The binder, a nanobody, covers a face of β-strands on the bacterial UPF0250 protein BTW08_04090, along with an adjoining loop and a proline-rich N-terminal stretch. This surface mixes charged side chains with nonpolar ones.

Target sequence: MQQPQTPKAQTPNDVDLPRPKVEFPCDYPIRVVGDAAEDFVAAVSKVIERHAPGFDPASVKLTDSRNARFQSIRVVIHATGEAQLDALFQDLKATGRVHMVL

Starting binder: EVQLLESGGGEVQPGGSLRLSCAASGFTFDVYDSSWYRQAPGKQREWVSVIYDDGDTFYAESVKGRFTISRDNAKNTLYLQMSSLRAEDTAVYYCAKYTMRADTPSLYWGQGTLVTVKP

In silico complex, binder last:
Amino acid sequence: MQQPQTPKAQTPNDVDLPRPKVEFPCDYPIRVVGDAAEDFVAAVSKVIERHAPGFDPASVKLTDSRNARFQSIRVVIHATGEAQLDALFQDLKATGRVHMVL
Amino acid sequence: EVQLLESGGGEVQPGGSLRLSCAASGFTFDVYDSSWYRQAPGKQREWVSVIYDDGDTFYAESVKGRFTISRDNAKNTLYLQMSSLRAEDTAVYYCAKYTMRADTPSLYWGQGTLVTVKP
Repeated sequence: MQQPQTPKAQTPNDVDLPRPKVEFPCDYPIRVVGDAAEDFVAAVSKVIERHAPGFDPASVKLTDSRNARFQSIRVVIHATGEAQLDALFQDLKATGRVHMVL
Repeated sequence: EVQLLESGGGEVQPGGSLRLSCAASGFTFDVYDSSWYRQAPGKQREWVSVIYDDGDTFYAESVKGRFTISRDNAKNTLYLQMSSLRAEDTAVYYCAKYTMRADTPSLYWGQGTLVTVKP
């Protein structure tokens, strides 16, 4: 699904990037991209808190696209297992609000 | 149009070193998250490292202490310095650049460069 076919720009889509092979626990950075909304940060943070309650709140960085149609949240979470990460990514996508998790 | 071109791959012995480069062209903005990924034959593509637009770096545990990501913004070039290479590092390495500061969030991929660590 993530094979480059040409050196062209790819628009946002449901791209699942591979997770590292990790020794747990570890600090694990993610970027969550979705449509801009007043509650986007709150909605994503709630899912992250449910799955990774020890995440570093100082690591949270919000970025708006220049035209304000899209937002992303960069966060470093405390990853404790593959099952945790799988559940987190599934719930992020299940919100219907998330285009990419990087 | 944006193009990413990786280089620096090749064959090395275990314990050896390589430096990969990713030259970017075709855009007027230089604020990107930049990443390296790799794909071994028959396996899924795996994340290796990222350098964010603010300079923060992160690494997959399998490469921490052995690989260093860096960039030269004046040359629009991303680097991956690899040392203490192992057979499991054999893969095609891809650079990727992500931007959301343009009008549409976009993820760009290079064509890849092959690294072979011979036993």

Numbering is sequential along each chain and follows no antibody scheme. All structures and binding changes here are computed predictions, not measurements. Each mutant is made from the best design so far and compared with it.

## Mutant 1

Together, Asp33 to Trp and Pro105 to Glu are predicted to disfavor binding strongly. In the starting binder, Asp33 in CDR1 forms a salt bridge with target Arg31, and Pro105 in CDR3 rests against target Pro12, Val33 and Phe70. The mutant cannot be placed reliably, and either substitution could be responsible.

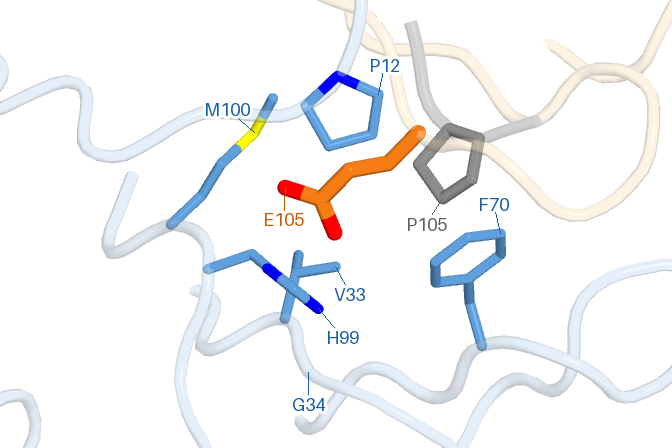
Pro105 to Glu overlaid on the earlier pose, old side chain gray and new orange, with target residues including Pro12, Val33 and Phe70 in blue. Throughout, dashed lines are the polar contacts of just the one model drawn; the text follows the consensus of the predictions, so the two can differ.

## Mutant 2

The mutant combining Tyr52 to Leu and Ser106 to Pro is predicted to be a much weaker binder. Tyr52 in CDR2 lies against target Pro29 and Arg74, while Ser106 in CDR3 grazes target Gln10. No dependable pose emerges, so lost aromatic packing and a stiffened loop both remain possible causes.

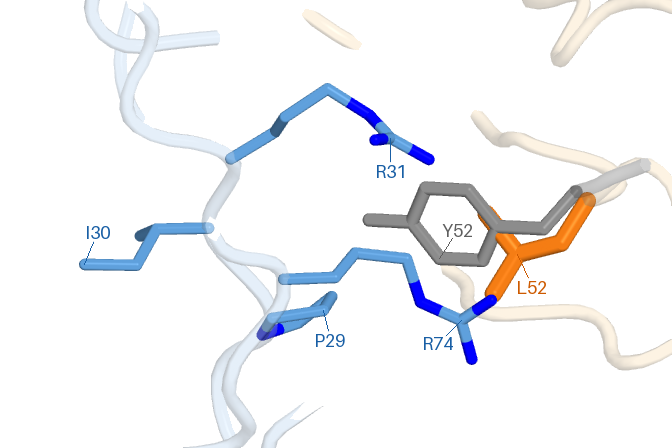
Tyr52 to Leu on the earlier pose, near target Pro29 and Arg74.

## Mutant 3

Asp33 to Asn with Asp56 to Gly is expected to leave the binder holding less tightly. Both remove charges used in salt bridges: Asp33 pairs with target Arg31, and Asp56 in CDR2 with target Lys61 and Arg74. The new contacts are uncertain.

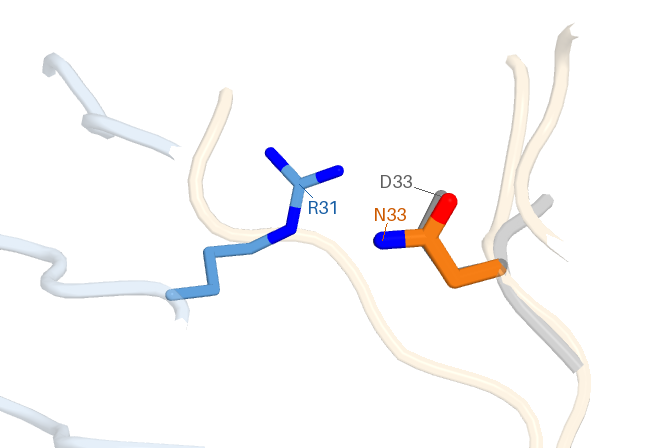
Asp33 to Asn on the earlier pose, beside target Arg31.

## Mutant 4

After Thr104 to Leu, the modelled interface is about as stable as before. This CDR3 position trades packing against target Pro12 for a glancing contact with target Phe70. Elsewhere, binder Tyr37 leaves target Pro18, and binder Glu61 nears the like-charged target Glu23. The substitution is not kept.

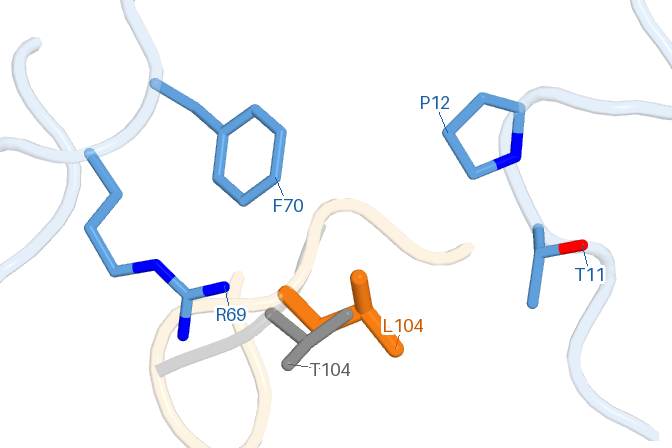
Thr104 to Leu, with target Pro12 and Phe70.

## Mutant 5

The Asp54 to Tyr mutant is predicted to bind about as strongly as the best design so far. This CDR2 position gives up salt bridges to target Lys61 and Arg74, but tyrosine leans on that lysine and hydrogen-bonds to target Thr63, perhaps compensating. Asp54 stays.

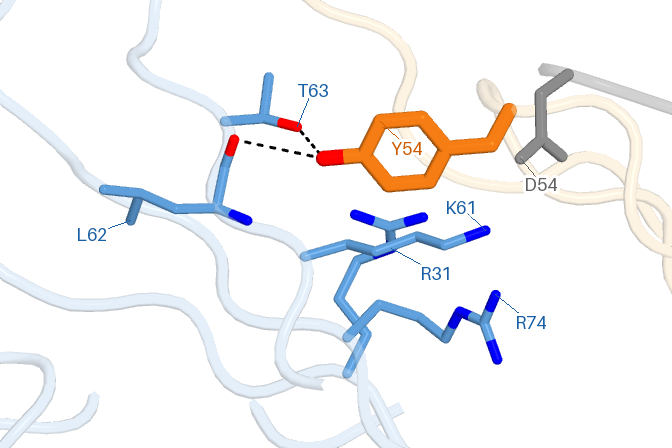
Asp54 to Tyr, with target Lys61, Thr63 and Arg74.

## Mutant 6

With Tyr98 to Phe in place, the target is predicted to be engaged far better. Either ring at this CDR3 position sits against target Arg31, Val33, Met100 and Leu102, so the contacts alone do not explain the gain. Plausibly, this largely nonpolar patch suits a ring without a hydroxyl, which is costly to bury unpaired. Phe98 is carried forward.

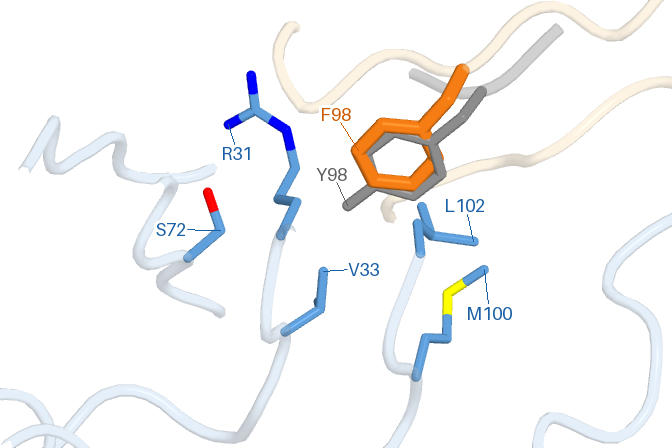
Tyr98 to Phe, with target Arg31, Val33, Met100 and Leu102.

## Mutant 7

Taken together, Asp33 to Gln and Tyr108 to Leu are computed to disfavor binding sharply. Glutamine lacks the charge that pairs with target Arg31, and leucine replaces a CDR3 ring that lies on target Gln10. The resulting pose is unreliable, and the two effects cannot be separated.

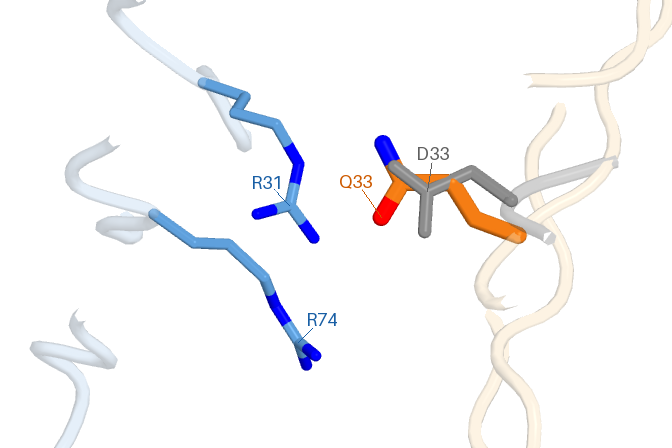
Asp33 to Gln on the earlier pose, near target Arg31 and Arg74.

## Mutant 8

The Leu107 to Asp mutant is predicted to be a far weaker binder. Leu107 in CDR3 rests on target Met100, whereas aspartate only brushes target Leu102. The binder shifts, and its Glu61 loses contact with target Glu23. A carboxylate is probably ill suited to this nonpolar neighbourhood.

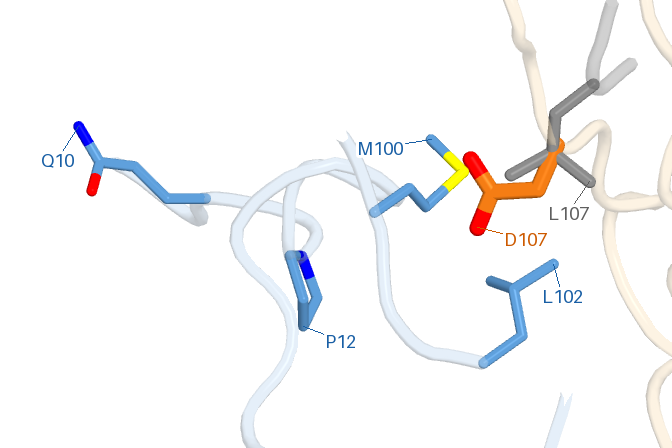
Leu107 to Asp, with target Met100 and Leu102.

## Mutant 9

Asp33 to Trp is expected to leave the binder holding far less tightly. A bulky neutral ring replaces the salt-bridge partner of target Arg31, and no trustworthy pose results. Made alone, this substitution shows that position 33 matters, though lost charge and added bulk could both contribute.

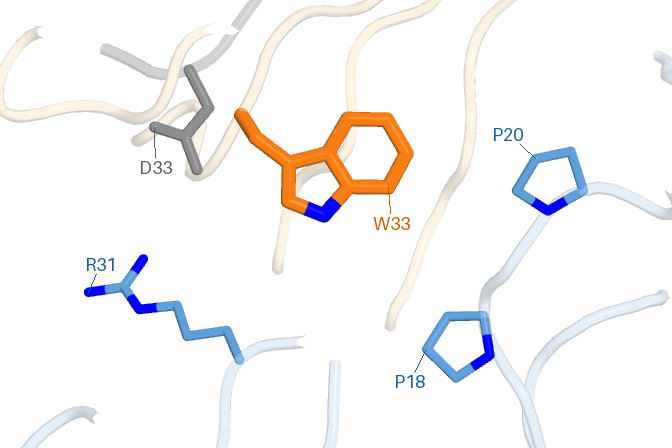
Asp33 to Trp, with target Pro18, Pro20 and Arg31.

## Mutant 10

After Asp33 to Leu and Thr104 to Ala, the modelled interface is much less stable. The mutant's placement is unclear. Thr104 only skims target Phe70 in the best design so far, so losing the salt bridge to target Arg31 is the likelier cause, though it is not isolated here.

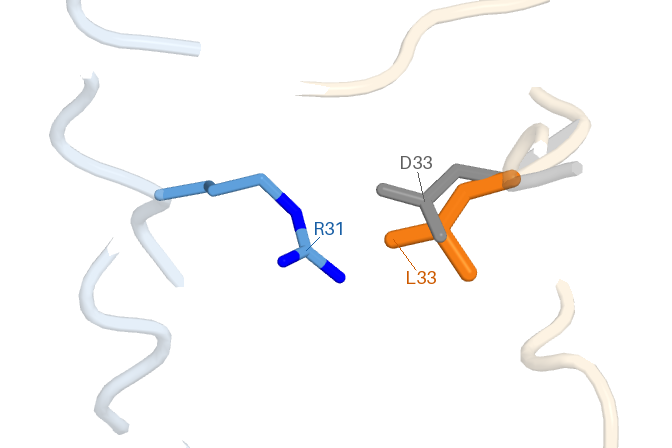
Asp33 to Leu on the earlier pose, beside target Arg31.

## Mutant 11

The Leu107 to Gly mutant is predicted to bind less strongly. Glycine gives up the packing against target Met100 and finds no lasting partner. The binder moves, and its own Met100 parts from target Gln71. Since both glycine and aspartate disturb the pose, a nonpolar side chain here may help seat CDR3.

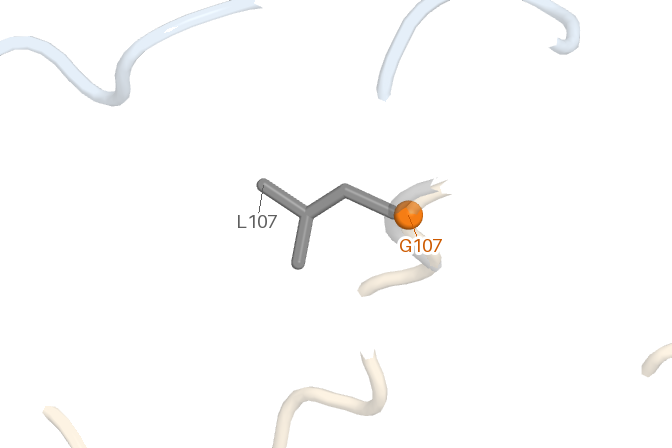
Leu107 to Gly, with the old binder overlaid on the new pose and no target residue within drawing range.

## Mutant 12

With Asp33 to Gln and Phe58 to Leu in place, predicted engagement of the target is far worse. The charge facing target Arg31 goes, as does the CDR2 ring covering target Pro29 and Val76. The new pose is uncertain, and the pairing leaves the value of Phe58 unresolved.

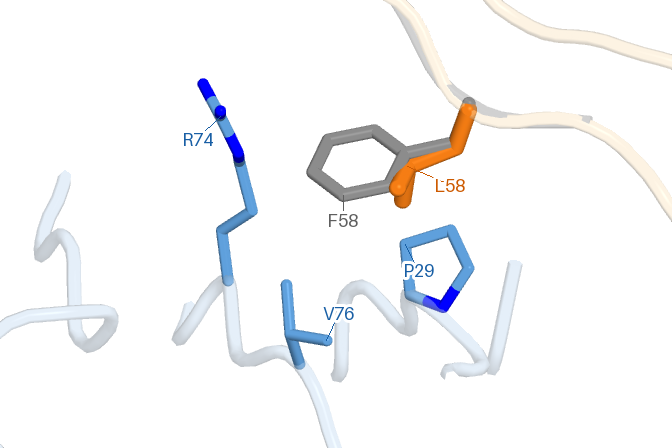
Phe58 to Leu on the earlier pose, near target Pro29, Arg74 and Val76.

## Mutant 13

Together, Phe29 to Ser and Thr104 to Asp are predicted to favor binding. In CDR1, Ser29 lightly meets target Arg66, where phenylalanine has no consistent contact. Position 104 grazes target Phe70 before and after, and binder Ala102 gains packing against target Asn67. These small changes single out neither substitution, and both are carried forward.

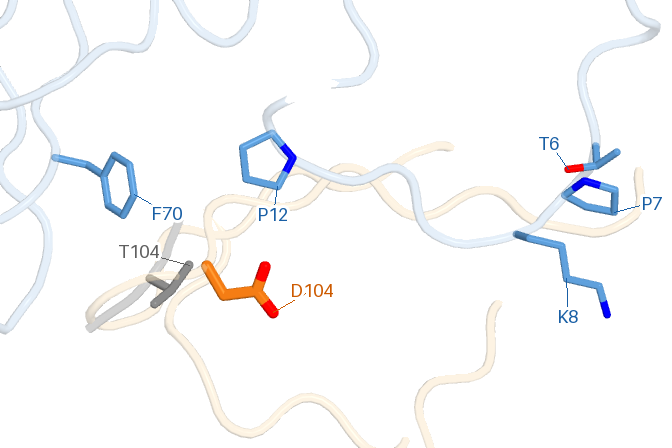
Thr104 to Asp, with target Lys8, Pro12 and Phe70.

## Mutant 14

The Arg101 to Asp mutant is predicted to be a stronger binder. In CDR3, arginine scarcely reaches target Ser65 and Arg66, whereas aspartate settles against both and hydrogen-bonds to the backbone of that Arg66. A short acid plausibly suits this basic loop better than another positive charge does. Binder Met100, Ala102 and Asp103 lose contact with target Gln71, Asn67 and Arg69, respectively. Asp101 is carried forward.

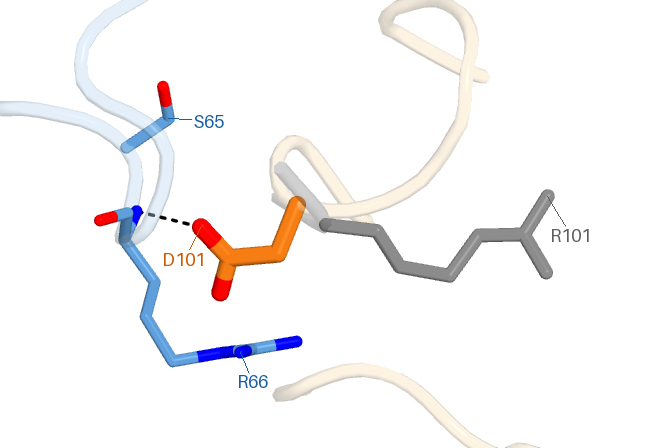
Arg101 to Asp, with target Ser65 and Arg66.

## Mutant 15

Phe98 to Asp is expected to leave the binder holding much less tightly. Aspartate forms a salt bridge with target Arg31 and still meets target Leu102, but loses target Val33 and Met100. Elsewhere, binder Asp56 gains a salt bridge to target Lys61, and binder Gln44 loses its hydrogen bond to the backbone of target Arg19. New charge pairs apparently cannot replace the ring's nonpolar packing.

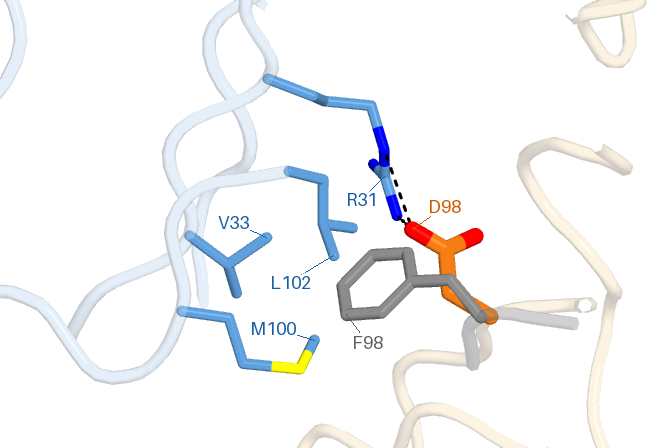
Phe98 to Asp, with target Arg31, Val33, Met100 and Leu102.

## Mutant 16

After Asp56 to Gln, the modelled interface is about as stable as before. A hydrogen bond to target Arg74 replaces the salt bridge, suggesting that a neutral polar partner suffices here. Asp56 stays.

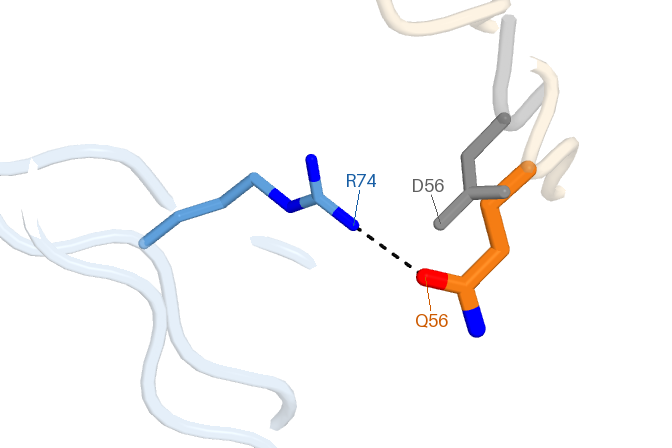
Asp56 to Gln, with target Arg74.

## Mutant 17

The mutant carrying Tyr52 to Thr and Tyr108 to Trp is predicted to bind less strongly. The smaller Thr52 keeps target Arg74 but loses target Pro29. Trp108 just reaches target Lys8, where tyrosine now has no regular partner. Binder Asp101 also loses its packing and hydrogen bond with target Arg66. Either substitution could underlie the decline.

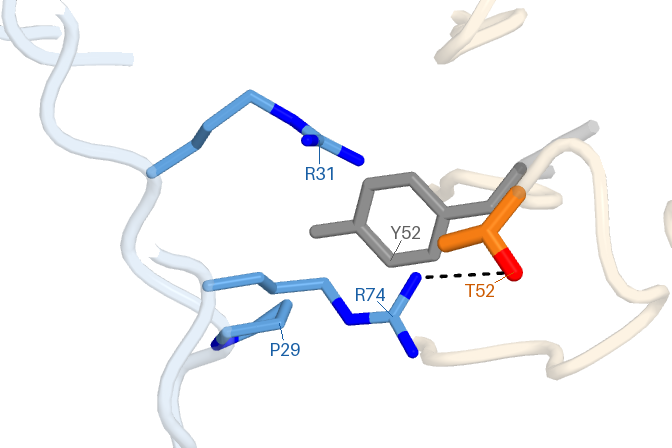
Tyr52 to Thr, with target Pro29, Arg31 and Arg74.

## Mutant 18

With Asp101 to Leu in place, the target is predicted to be engaged less well. Leucine's side chain cannot hydrogen-bond and loses hold of target Ser65 and Arg66, supporting the idea that this loop prefers a short polar partner. Binder Met100 also leaves target Thr63, while binder Asp103 regains target Arg69.

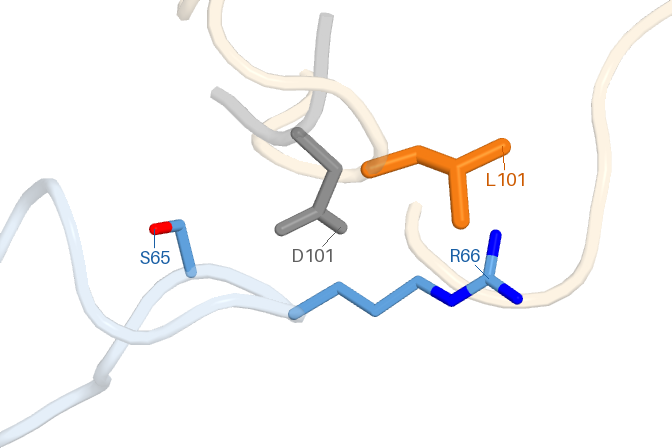
Asp101 to Leu, with target Ser65 and Arg66.

## Mutant 19

Taken on its own, Leu107 to Ile is predicted to be roughly binding-neutral. Leucine now makes only light contact with target Gln10, Pro12, Met100 and Leu102, while isoleucine rests against target Gln10. Similar size and nonpolar character probably let either serve, and Leu107 stays.

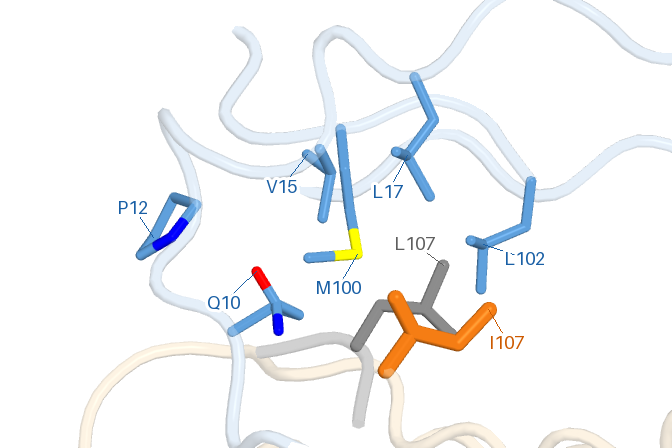
Leu107 to Ile, with target Gln10, Pro12, Met100 and Leu102.

## What the predictions favor

The best design overall is mutant 14, which carries Phe29 to Ser, Tyr98 to Phe, Arg101 to Asp and Thr104 to Asp. It is predicted to bind far better than the start, through a confidently modelled interface.

Final binder: EVQLLESGGGEVQPGGSLRLSCAASGFTSDVYDSSWYRQAPGKQREWVSVIYDDGDTFYAESVKGRFTISRDNAKNTLYLQMSSLRAEDTAVYYCAKFTMDADDPSLYWGQGTLVTVKP

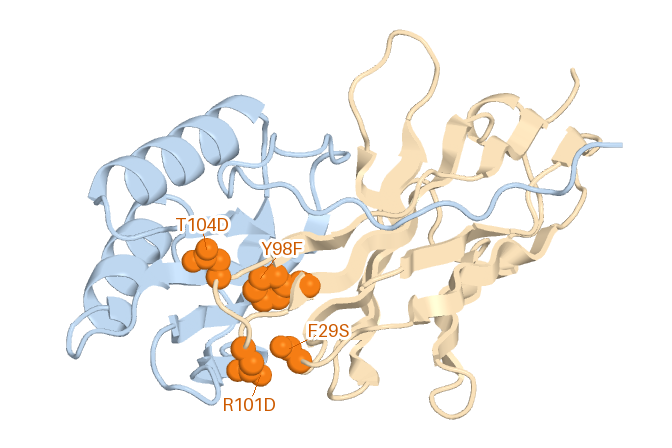
The final complex, target pale blue and binder pale orange, with side chains that differ from the start as orange spheres.

The predictions favor a binder with Phe98 covering target Arg31, Val33, Met100 and Leu102, and Asp33 paired with target Arg31. They also favor a short hydrogen-bond acceptor, Asp101, at the target's Ser65 and Arg66, and a branched nonpolar residue, leucine or isoleucine, at binder position 107. Binder Ser29 and Asp104 are supported only as a pair.

Binder Tyr52 and Phe58 join framework Trp47 around target Pro29 and seem worth keeping, although no mutant isolates any of these rings. The acids facing target Arg74 are more negotiable: binder position 54 tolerates tyrosine and position 56 glutamine, each tried separately.

The predictions argue against replacing binder Asp33, putting a hydroxyl or an acid at 98, using aspartate or glycine at 107, and placing arginine or leucine at 101. Negative charge appears useful where it meets a suitable polar partner, and costly where it displaces nonpolar packing.